Antibody Fv design against a Terasakiella polyketide cyclase

The target was a polyketide cyclase from Terasakiella, possibly a single domain of it: MYVNSKSLTVNVSAEKLFNFLSTPENLPKWAINYCHSIQKDGDVYRIHGPMGESYFHIKADAQSGVIDMYGGSSKDTLHPFPSRVVTLPDGSAHLTMTCVMMEDLSEDDIKKLEQSFAEEFDMLRQQVTA

The starting Fv, numbered sequentially along each chain: VH: EVQLVESGGGLIQPGGSLRLSCVVSGFIFLLSAISWIRQAPGKGLEWVSVIRYGNVTKYADSVKGRFTISRDSSQNTLYLQMNSLRAEDTAVYYCARDKPPFDAWGQGTLVTVSS VL: DIQMTQSPSPLSASVGDRVTITCQASQDINNFLNWYQQKPGKAPKLLIHDASTLHAGVPSRFSGSGSGTDFTFTISSLQPEDIATYYCQQYDEYPRTFGGGTKVEIK

A model of the two together, with the target as the first chain:
């Protein structure tokens, strides 16, 4: 099992970052190593991506800044990818996000995965600051 | 650098078995969807099988029950076990990363099924 | 299964000509369509994904358009190195299916 918690600070309002992240159609704009394309399918979304076809759903609460992203290969067995956006004292936004993978990963695969996450967070920064 | 290298092709009699290998590098194999795609001589491209995250597999109807896709993540190697081979299975077999565009391909390995 | 009907096949053109290849899907596939180039003895090479987006490093003379069931691939000015077979491919569902291919030859 692999667990990684990542964070991002960006000089935009927490509202702007929250609204961008909580909009499923924005996923392929930043999560480029997870989501190639996304399409609404009833109450959930269907993703085509590097890991195959999956279903995707967001439960978000603007008051708390909580964004729970759910993904999985079956509509009935979605796993949460919890995140939260908060406002820092200087007015900037701070995101925390936790990723859980059930597989045992080699040290080399862990390095590639962490580089992949860093790349996606760089894309996220670019999207919200443009 | 993303690379995929197929091997294991050759000449086999109808009804025989053959195992193809595809060694990959430059991406996280365990977390990737990878397909076998074949091309009969002078013909178009035909998708054969995919393996993806969680060892979820799918097969074209033309090979279902005869071919088995698998992988060994410790060796970064994808396999295609081909049983009960037929003349119509004669093709160059490619492995390709399914992003879903097939954005990286191996060079292919030729399988000839002939008496 | 989604059937992909590609035309013309084959196609002859002169250097500098505008070349147009069409691809029709048997059902609505949104923009989930890719175009590949294949030269003899080589693996296919991705040119365009999602109907109209050029893959990195692909020359701008290549373009794609369409959505739903009808798709078009265009070479604005054919070059000698563009002699190849071109395939469309849908990724809306498995099995992934390809068009029959269009061999582009110099007149």
């Amino acid at each position: 099992m692999y667990v990684n918690s990542k964070s991002l600070t960006v000089n935009v309002s927490a509202e702007k970052l929250f609204n961008f992240l909580s909009t499923p159609e924005n996923l392929p704009k930043w999560a480029i190593n997870y989501c190639h394309s996304i399409q609404k399918d009833g109450d959930v979304y269907r993703i085509h991506g590097p890991m195959g076809e999956s279903y995707f759903h967001i439960k978000a609460d603007a008051q708390s800044g909580v964004i729970d992203m759910y993904g999985g290969s079956s509509k009935d067995t979605l796993h949460p990818f919890p995140s939260r956006v908060v406002t820092l004292p200087d007015g900037s936004a701070h995101l925390t996000m936790t990723c859980v993978m059930m597989e045992d990963l080699s040290e080399d695969d862990i390095k590639k995965l962490e580089q992949s996450f860093a790349e996606e967070f760089d894309m996220l920064r670019q999207q919200v600051t443009a | 650098e993303v690379q995929l290298v197929e091997s294991g092709g050759g000449l086999i009699q109808p009804g025989g078995s053959l195992r193809l290998s595809c060694v990959v590098s430059g991406f996280i194999f365990l977390l990737s969807a990878i397909s076998w795609i074949r091309q009969a001589p002078g013909k178009g491209l035909e998708w054969v099988s995919v393996i993806r995250y969680g060892n979820v597999t799918k097969y074209a109807d033309s090979v279902k029950g005869r071919f088995t896709i698998s992988r060994d993540s410790s060796q970064n190697t994808l396999y295609l076990q081909m049983n009960s081979l037929r003349a119509e299975d004669t093709a160059v077999y490619y492995c390709a990363r399914d992003k879903p565009p097939f954005d990286a391909w191996g060079q292919g390995t030729l399988v000839t099924v002939s008496s | 299964d989604i059937q992909m009907t590609q035309s013309p096949s084959p196609l002859s053109a002169s250097v500098g000509d505008r070349v147009t290849i069409t691809c029709q899907a048997s059902q609505d596939i949104n923009n989930f369509l890719n175009w590949y180039q294949q030269k003899p003895g080589k693996a296919p090479k991705l040119l365009i994904h999602d109907a109209s987006t050029l893959h990195a490093g692909v020359p701008s003379r290549f373009s794609g358009s369409g959505s739903g069931t009808d798709f078009t691939f265009t070479i604005s000015s054919l070059q000698p190195e563009d002699i190849a077979t071109y395939y469309c491919q849908q990724y809306d569902e498995y099995p992934r299916t390809f068009g029959g291919g269009t061999k582009v030859e110099i007149k």

Nothing was tested at the bench, so all structures and effects on binding are model predictions.

Mutant 1. The replacement was heavy Ala33 to Tyr, in CDR-H1, where alanine hydrogen-bonded backbone to backbone with target Pro50. With this modification, predicted affinity fell far below that of the starting design, which remained the incumbent. The complex could not be placed reliably, perhaps because a ring was too bulky so near the target backbone.

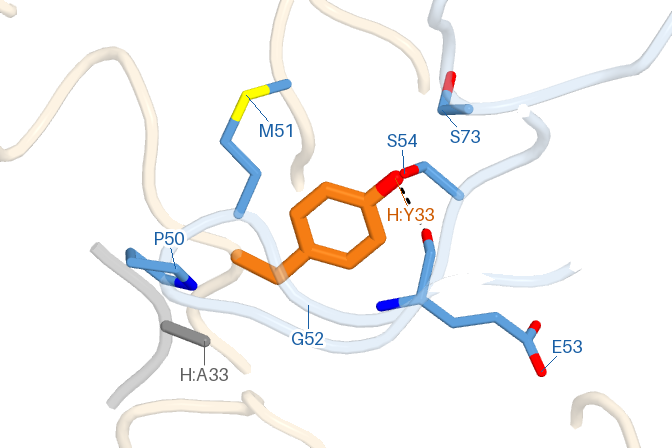
Heavy Ala33 to Tyr near target Pro50, Met51 and Gly52, with the old side chain gray, the new one orange and target residues blue. Here and below, any dashes link polar atoms that lie close in one sampled model; the description keeps to bonds found in a majority of the models.

Mutant 2. Light Asn30, a CDR-L1 residue that only grazed target Gln39, went to Thr. The replacement was predicted to be favorable for binding and entered the incumbent. Threonine also just grazed Gln39, so local contacts did not explain the gain. Elsewhere, heavy Arg52 gained hydrogen bonds to the backbone of target Met51 and Glu53, while light Asp92 lost its backbone bond to target His48.

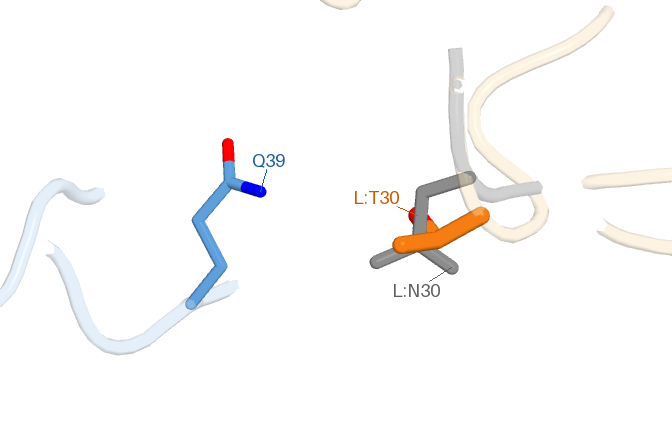
Light Asn30 to Thr beside target Gln39.

Mutant 3. Light Tyr91 to Glu changed a CDR-L3 residue that hydrogen-bonded to target Ser37 and lay against Ser37 and His48. With glutamate present, the modelled hold on the target loosened greatly, and the incumbent stood. Glutamate still met His48 but lost Ser37, and heavy Pro100 left target His36. A flexible, charged chain was probably a poor substitute for a flat ring.

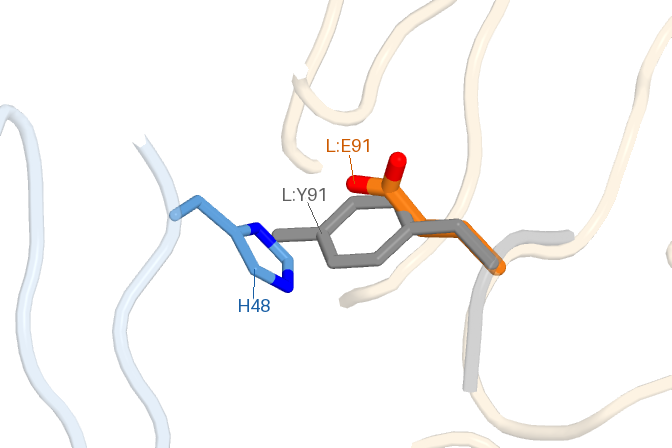
Light Tyr91 to Glu at target His48, with the old binder laid onto the new pose.

Mutant 4. Heavy Pro101 to Phe altered the CDR-H3 residue resting on target His36. For predicted binding, the replacement was beneficial, and it was carried forward. Phenylalanine kept that contact, and light Asp92 regained its backbone bond to target His48. An aromatic ring plausibly offered the histidine a broader surface than proline had.

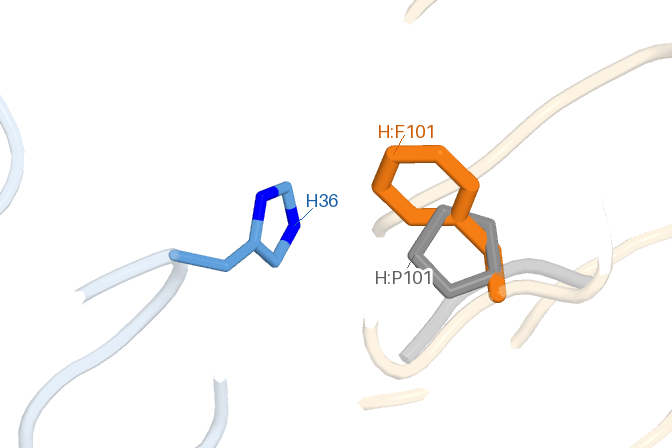
Heavy Pro101 to Phe beside target His36.

Mutant 5. Light Arg96, in CDR-L3 and in marginal contact with target His48, went to Gln. The computed result was a loss of binding, so arginine stayed. Glutamine found no lasting partner, heavy Arg52 came off target Met51, and light Asp92 lost its bond to His48. Arginine's charge or reach may have steadied the surrounding interface.

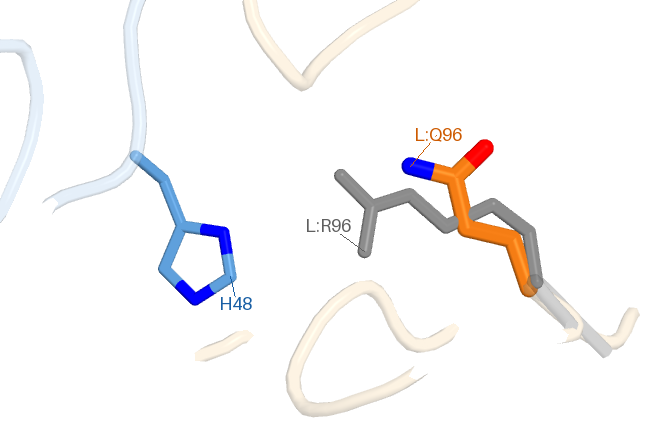
Light Arg96 to Gln near target His48.

Mutant 6. Light Tyr91 to Asn replaced the residue bonded to target Ser37 and set against His48. Computationally, this mutant bound far less favorably than the incumbent and was dropped. Asparagine merely brushed target His48 and Glu53, and the Ser37 bond disappeared. As with glutamate, polarity apparently could not make up for the missing ring.

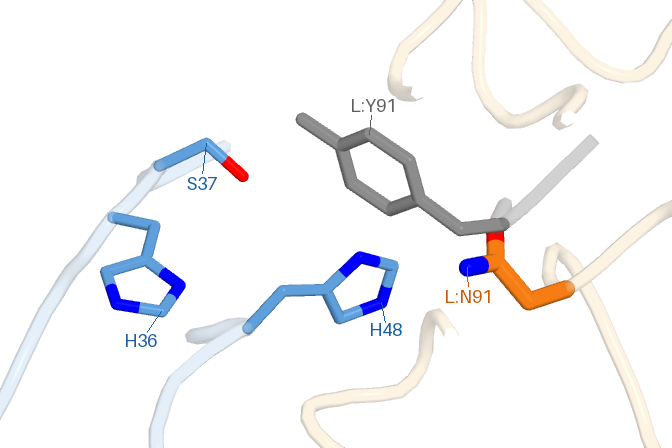
Light Tyr91 to Asn near target His36, Ser37 and His48.

Mutant 7. The binder was modified through light Thr30 to Asp, at the fringe of target Gln39. Its predicted affinity held roughly steady, and threonine was retained. Aspartate made the same glancing contact, suggesting that this edge position could accommodate a negative charge.

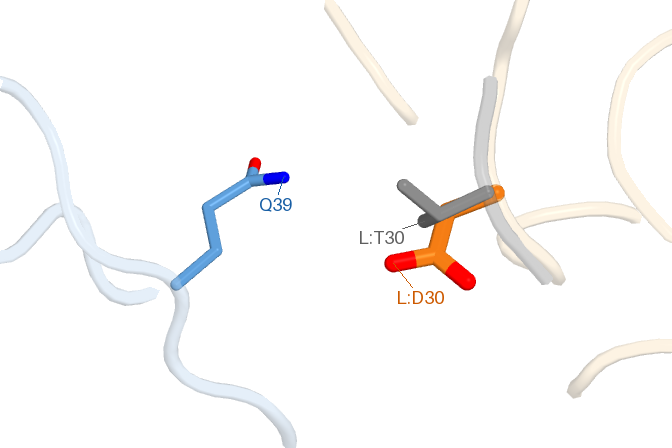
Light Thr30 to Asp beside target Gln39.

Mutant 8. Light Arg96 to Met exchanged the side chain that skimmed target His48. This was modelled as unfavorable for binding and was not kept. Methionine made no stable target contact, heavy Arg52 again left target Met51, and light Phe32 left His48. Since neither a polar nor a hydrophobic neutral residue matched arginine, the positive charge probably mattered.

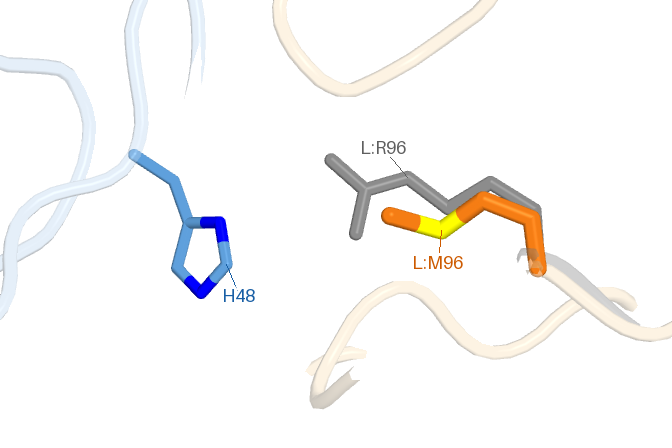
Light Arg96 to Met near target His48.

Mutant 9. Heavy Pro100, seated in CDR-H3 against target His36 and His48, went to Phe. With that replacement, the predicted grip loosened sharply, leaving the incumbent in place. No dependable binding arrangement emerged. Proline's compactness, or its restraint on the loop, may have been needed beside these histidines.

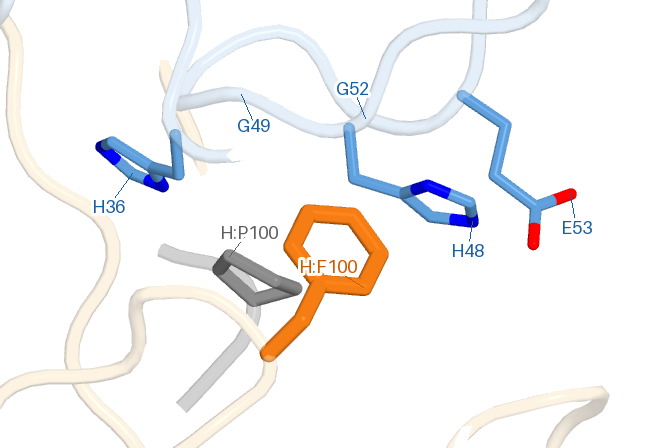
Heavy Pro100 to Phe near target His36, His48 and Gly49.

Mutant 10. Heavy Leu31 to Val shortened a CDR-H1 side chain that leaned on target Met101. For computed binding, it was essentially inconsequential, and leucine stayed. Valine touched target Met51 instead, apparently trading one hydrophobic contact for a similar one.

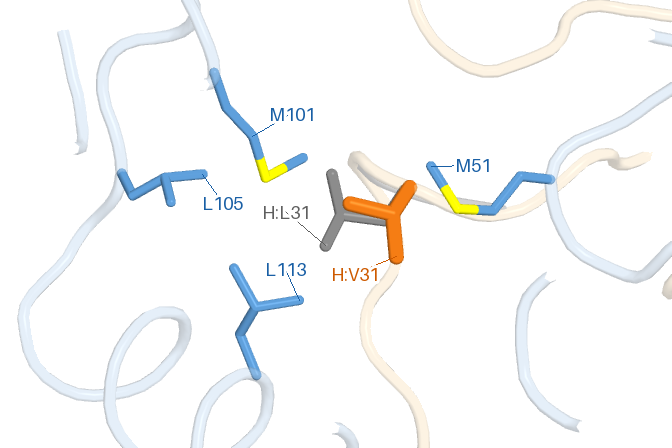
Heavy Leu31 to Val near target Met51 and Met101.

Mutant 11. Heavy Arg52 to Glu reversed a charge in CDR-H2, where arginine lay along target Met51 and Gly52 and hydrogen-bonded to the backbone of Met51 and Glu53. The predicted result was an improvement in binding, and this mutant became the incumbent. Glutamate kept the Gly52 contact and the Glu53 backbone bond. Heavy Tyr53 gained a backbone bond to target Met51, and heavy Lys58 formed a salt bridge with target Glu53, although light Tyr91 lost its bond to target Ser37. Removing arginine may have eased positive crowding around Lys58.

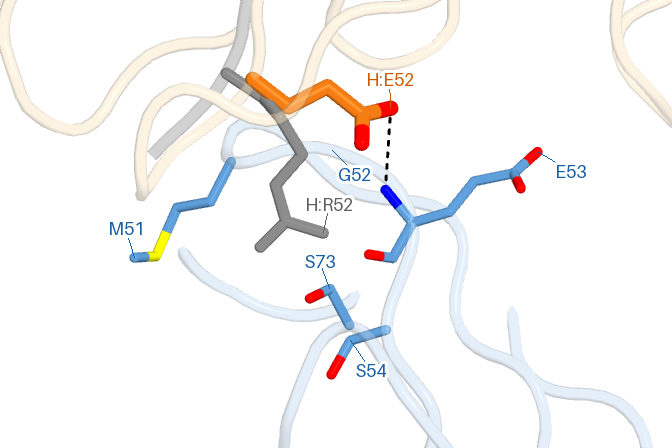
Heavy Arg52 to Glu near target Met51, Gly52 and Glu53.

Mutant 12. Heavy Lys99, the CDR-H3 residue against target Pro50, went to Arg. In the model, this mutant bound comparably to the incumbent, which was kept. Arginine preserved the contact, probably because either long side chain could cover the proline.

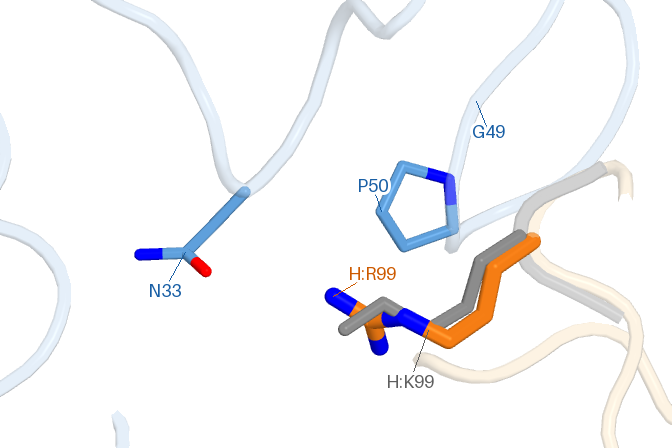
Heavy Lys99 to Arg near target Gly49 and Pro50.

Mutant 13. Heavy Ala33 to Ile enlarged the residue whose backbone bonded to target Pro50. Predicted affinity fell, and alanine remained. Isoleucine kept the bond and added contact with target Met51 and Gly52, but heavy Ile28 lost target Asp109 and Leu113, and heavy Leu30 lost target Glu103. The extra bulk seemed to shift CDR-H1 away from its other partners.

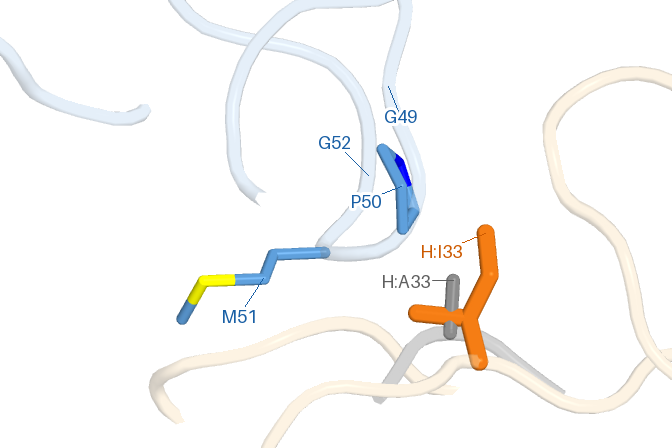
Heavy Ala33 to Ile near target Pro50, Met51 and Gly52.

Mutant 14. Heavy Leu30, in CDR-H1 against target Glu103, went to Ile. The replacement was computed to be about neutral for binding and was not adopted. The similarly sized isomer kept that contact. Light Tyr91 regained its bond to target Ser37 while light Asp92 lost its bond to target His48, changes that may have offset each other.

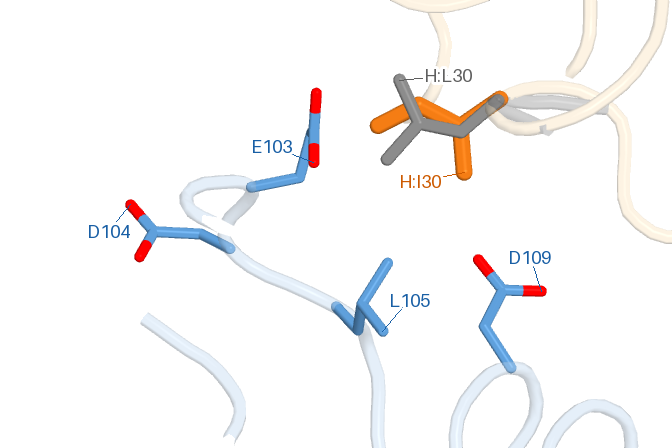
Heavy Leu30 to Ile near target Glu103 and Leu105.

Mutant 15. Heavy Ala33 to Tyr was tried on the current incumbent, where alanine still bonded to the backbone of target Pro50. With tyrosine present, the predicted hold loosened greatly, and the mutant was discarded. Tyrosine kept the bond and pressed on target Pro50, Met51 and Gly52. However, heavy Ile28 lost target Asp109 and Leu113, and heavy Lys58 lost its salt bridge. As with isoleucine, new local contact appeared to cost the wider fit.

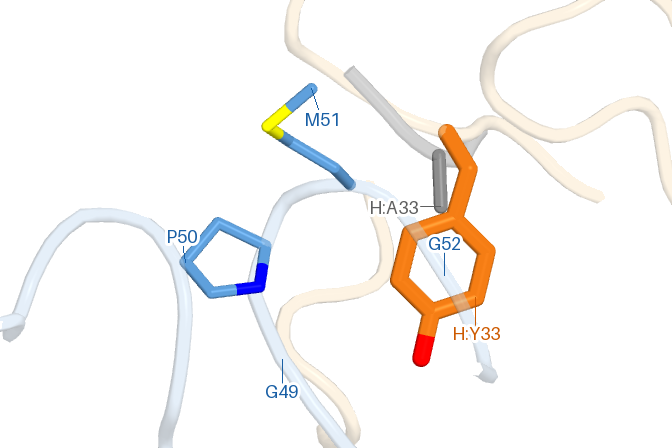
Heavy Ala33 to Tyr near target Gly49, Pro50, Met51 and Gly52.

Mutant 16. Heavy Leu31 to Ile changed the residue resting on target Met101. For modelled binding, this made little difference, and the incumbent stood. Like valine, isoleucine met target Met51, while heavy Tyr53 picked up Met101. The methionine patch seemed tolerant of different aliphatic shapes.

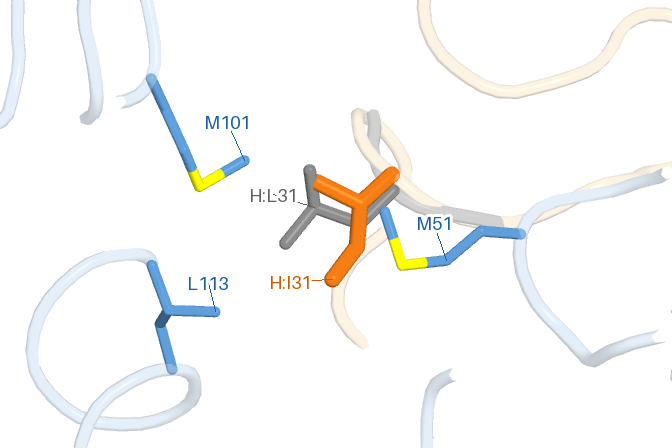
Heavy Leu31 to Ile near target Met51 and Met101.

The best design combined light Asn30 to Thr, heavy Pro101 to Phe and heavy Arg52 to Glu. It was predicted to bind far better than the start, with a confidently modelled interface.

Its sequence: VH: EVQLVESGGGLIQPGGSLRLSCVVSGFIFLLSAISWIRQAPGKGLEWVSVIEYGNVTKYADSVKGRFTISRDSSQNTLYLQMNSLRAEDTAVYYCARDKPFFDAWGQGTLVTVSS VL: DIQMTQSPSPLSASVGDRVTITCQASQDITNFLNWYQQKPGKAPKLLIHDASTLHAGVPSRFSGSGSGTDFTFTISSLQPEDIATYYCQQYDEYPRTFGGGTKVEIK

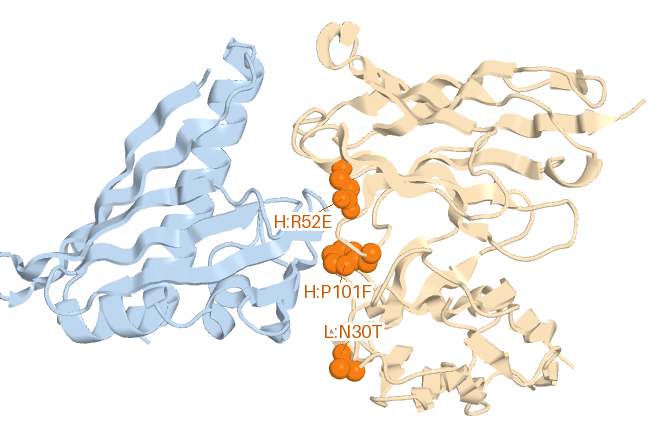
The final complex, with the target pale blue, the binder pale orange and side chains that differ from the start as orange spheres.

The predictions favored rings around the target's histidines: heavy Phe101 at His36, light Tyr91 and Phe32 at His48, and compact heavy Pro100 against both. Tyr91's ring appeared to matter more than its bond to target Ser37, which the best design lacked. Light Asp50 bonded to target His36 and light Asp92 paired with target Arg46, though neither was varied.

Along target Pro50 to Glu53, the predictions favored a close backbone approach, with small heavy Ala33 and with Glu over Arg at heavy 52. Heavy Lys58 and light Arg96 both formed salt bridges with target Glu53 in the final model. Aliphatic residues at heavy 28, 30 and 31 covered target Met101, Glu103 and the nearby helix, with similar shapes tolerated at 30 and 31. The changes to avoid, by these predictions, were added bulk at heavy 33 or 100, loss of the ring at light 91 and loss of the positive charge at light 96.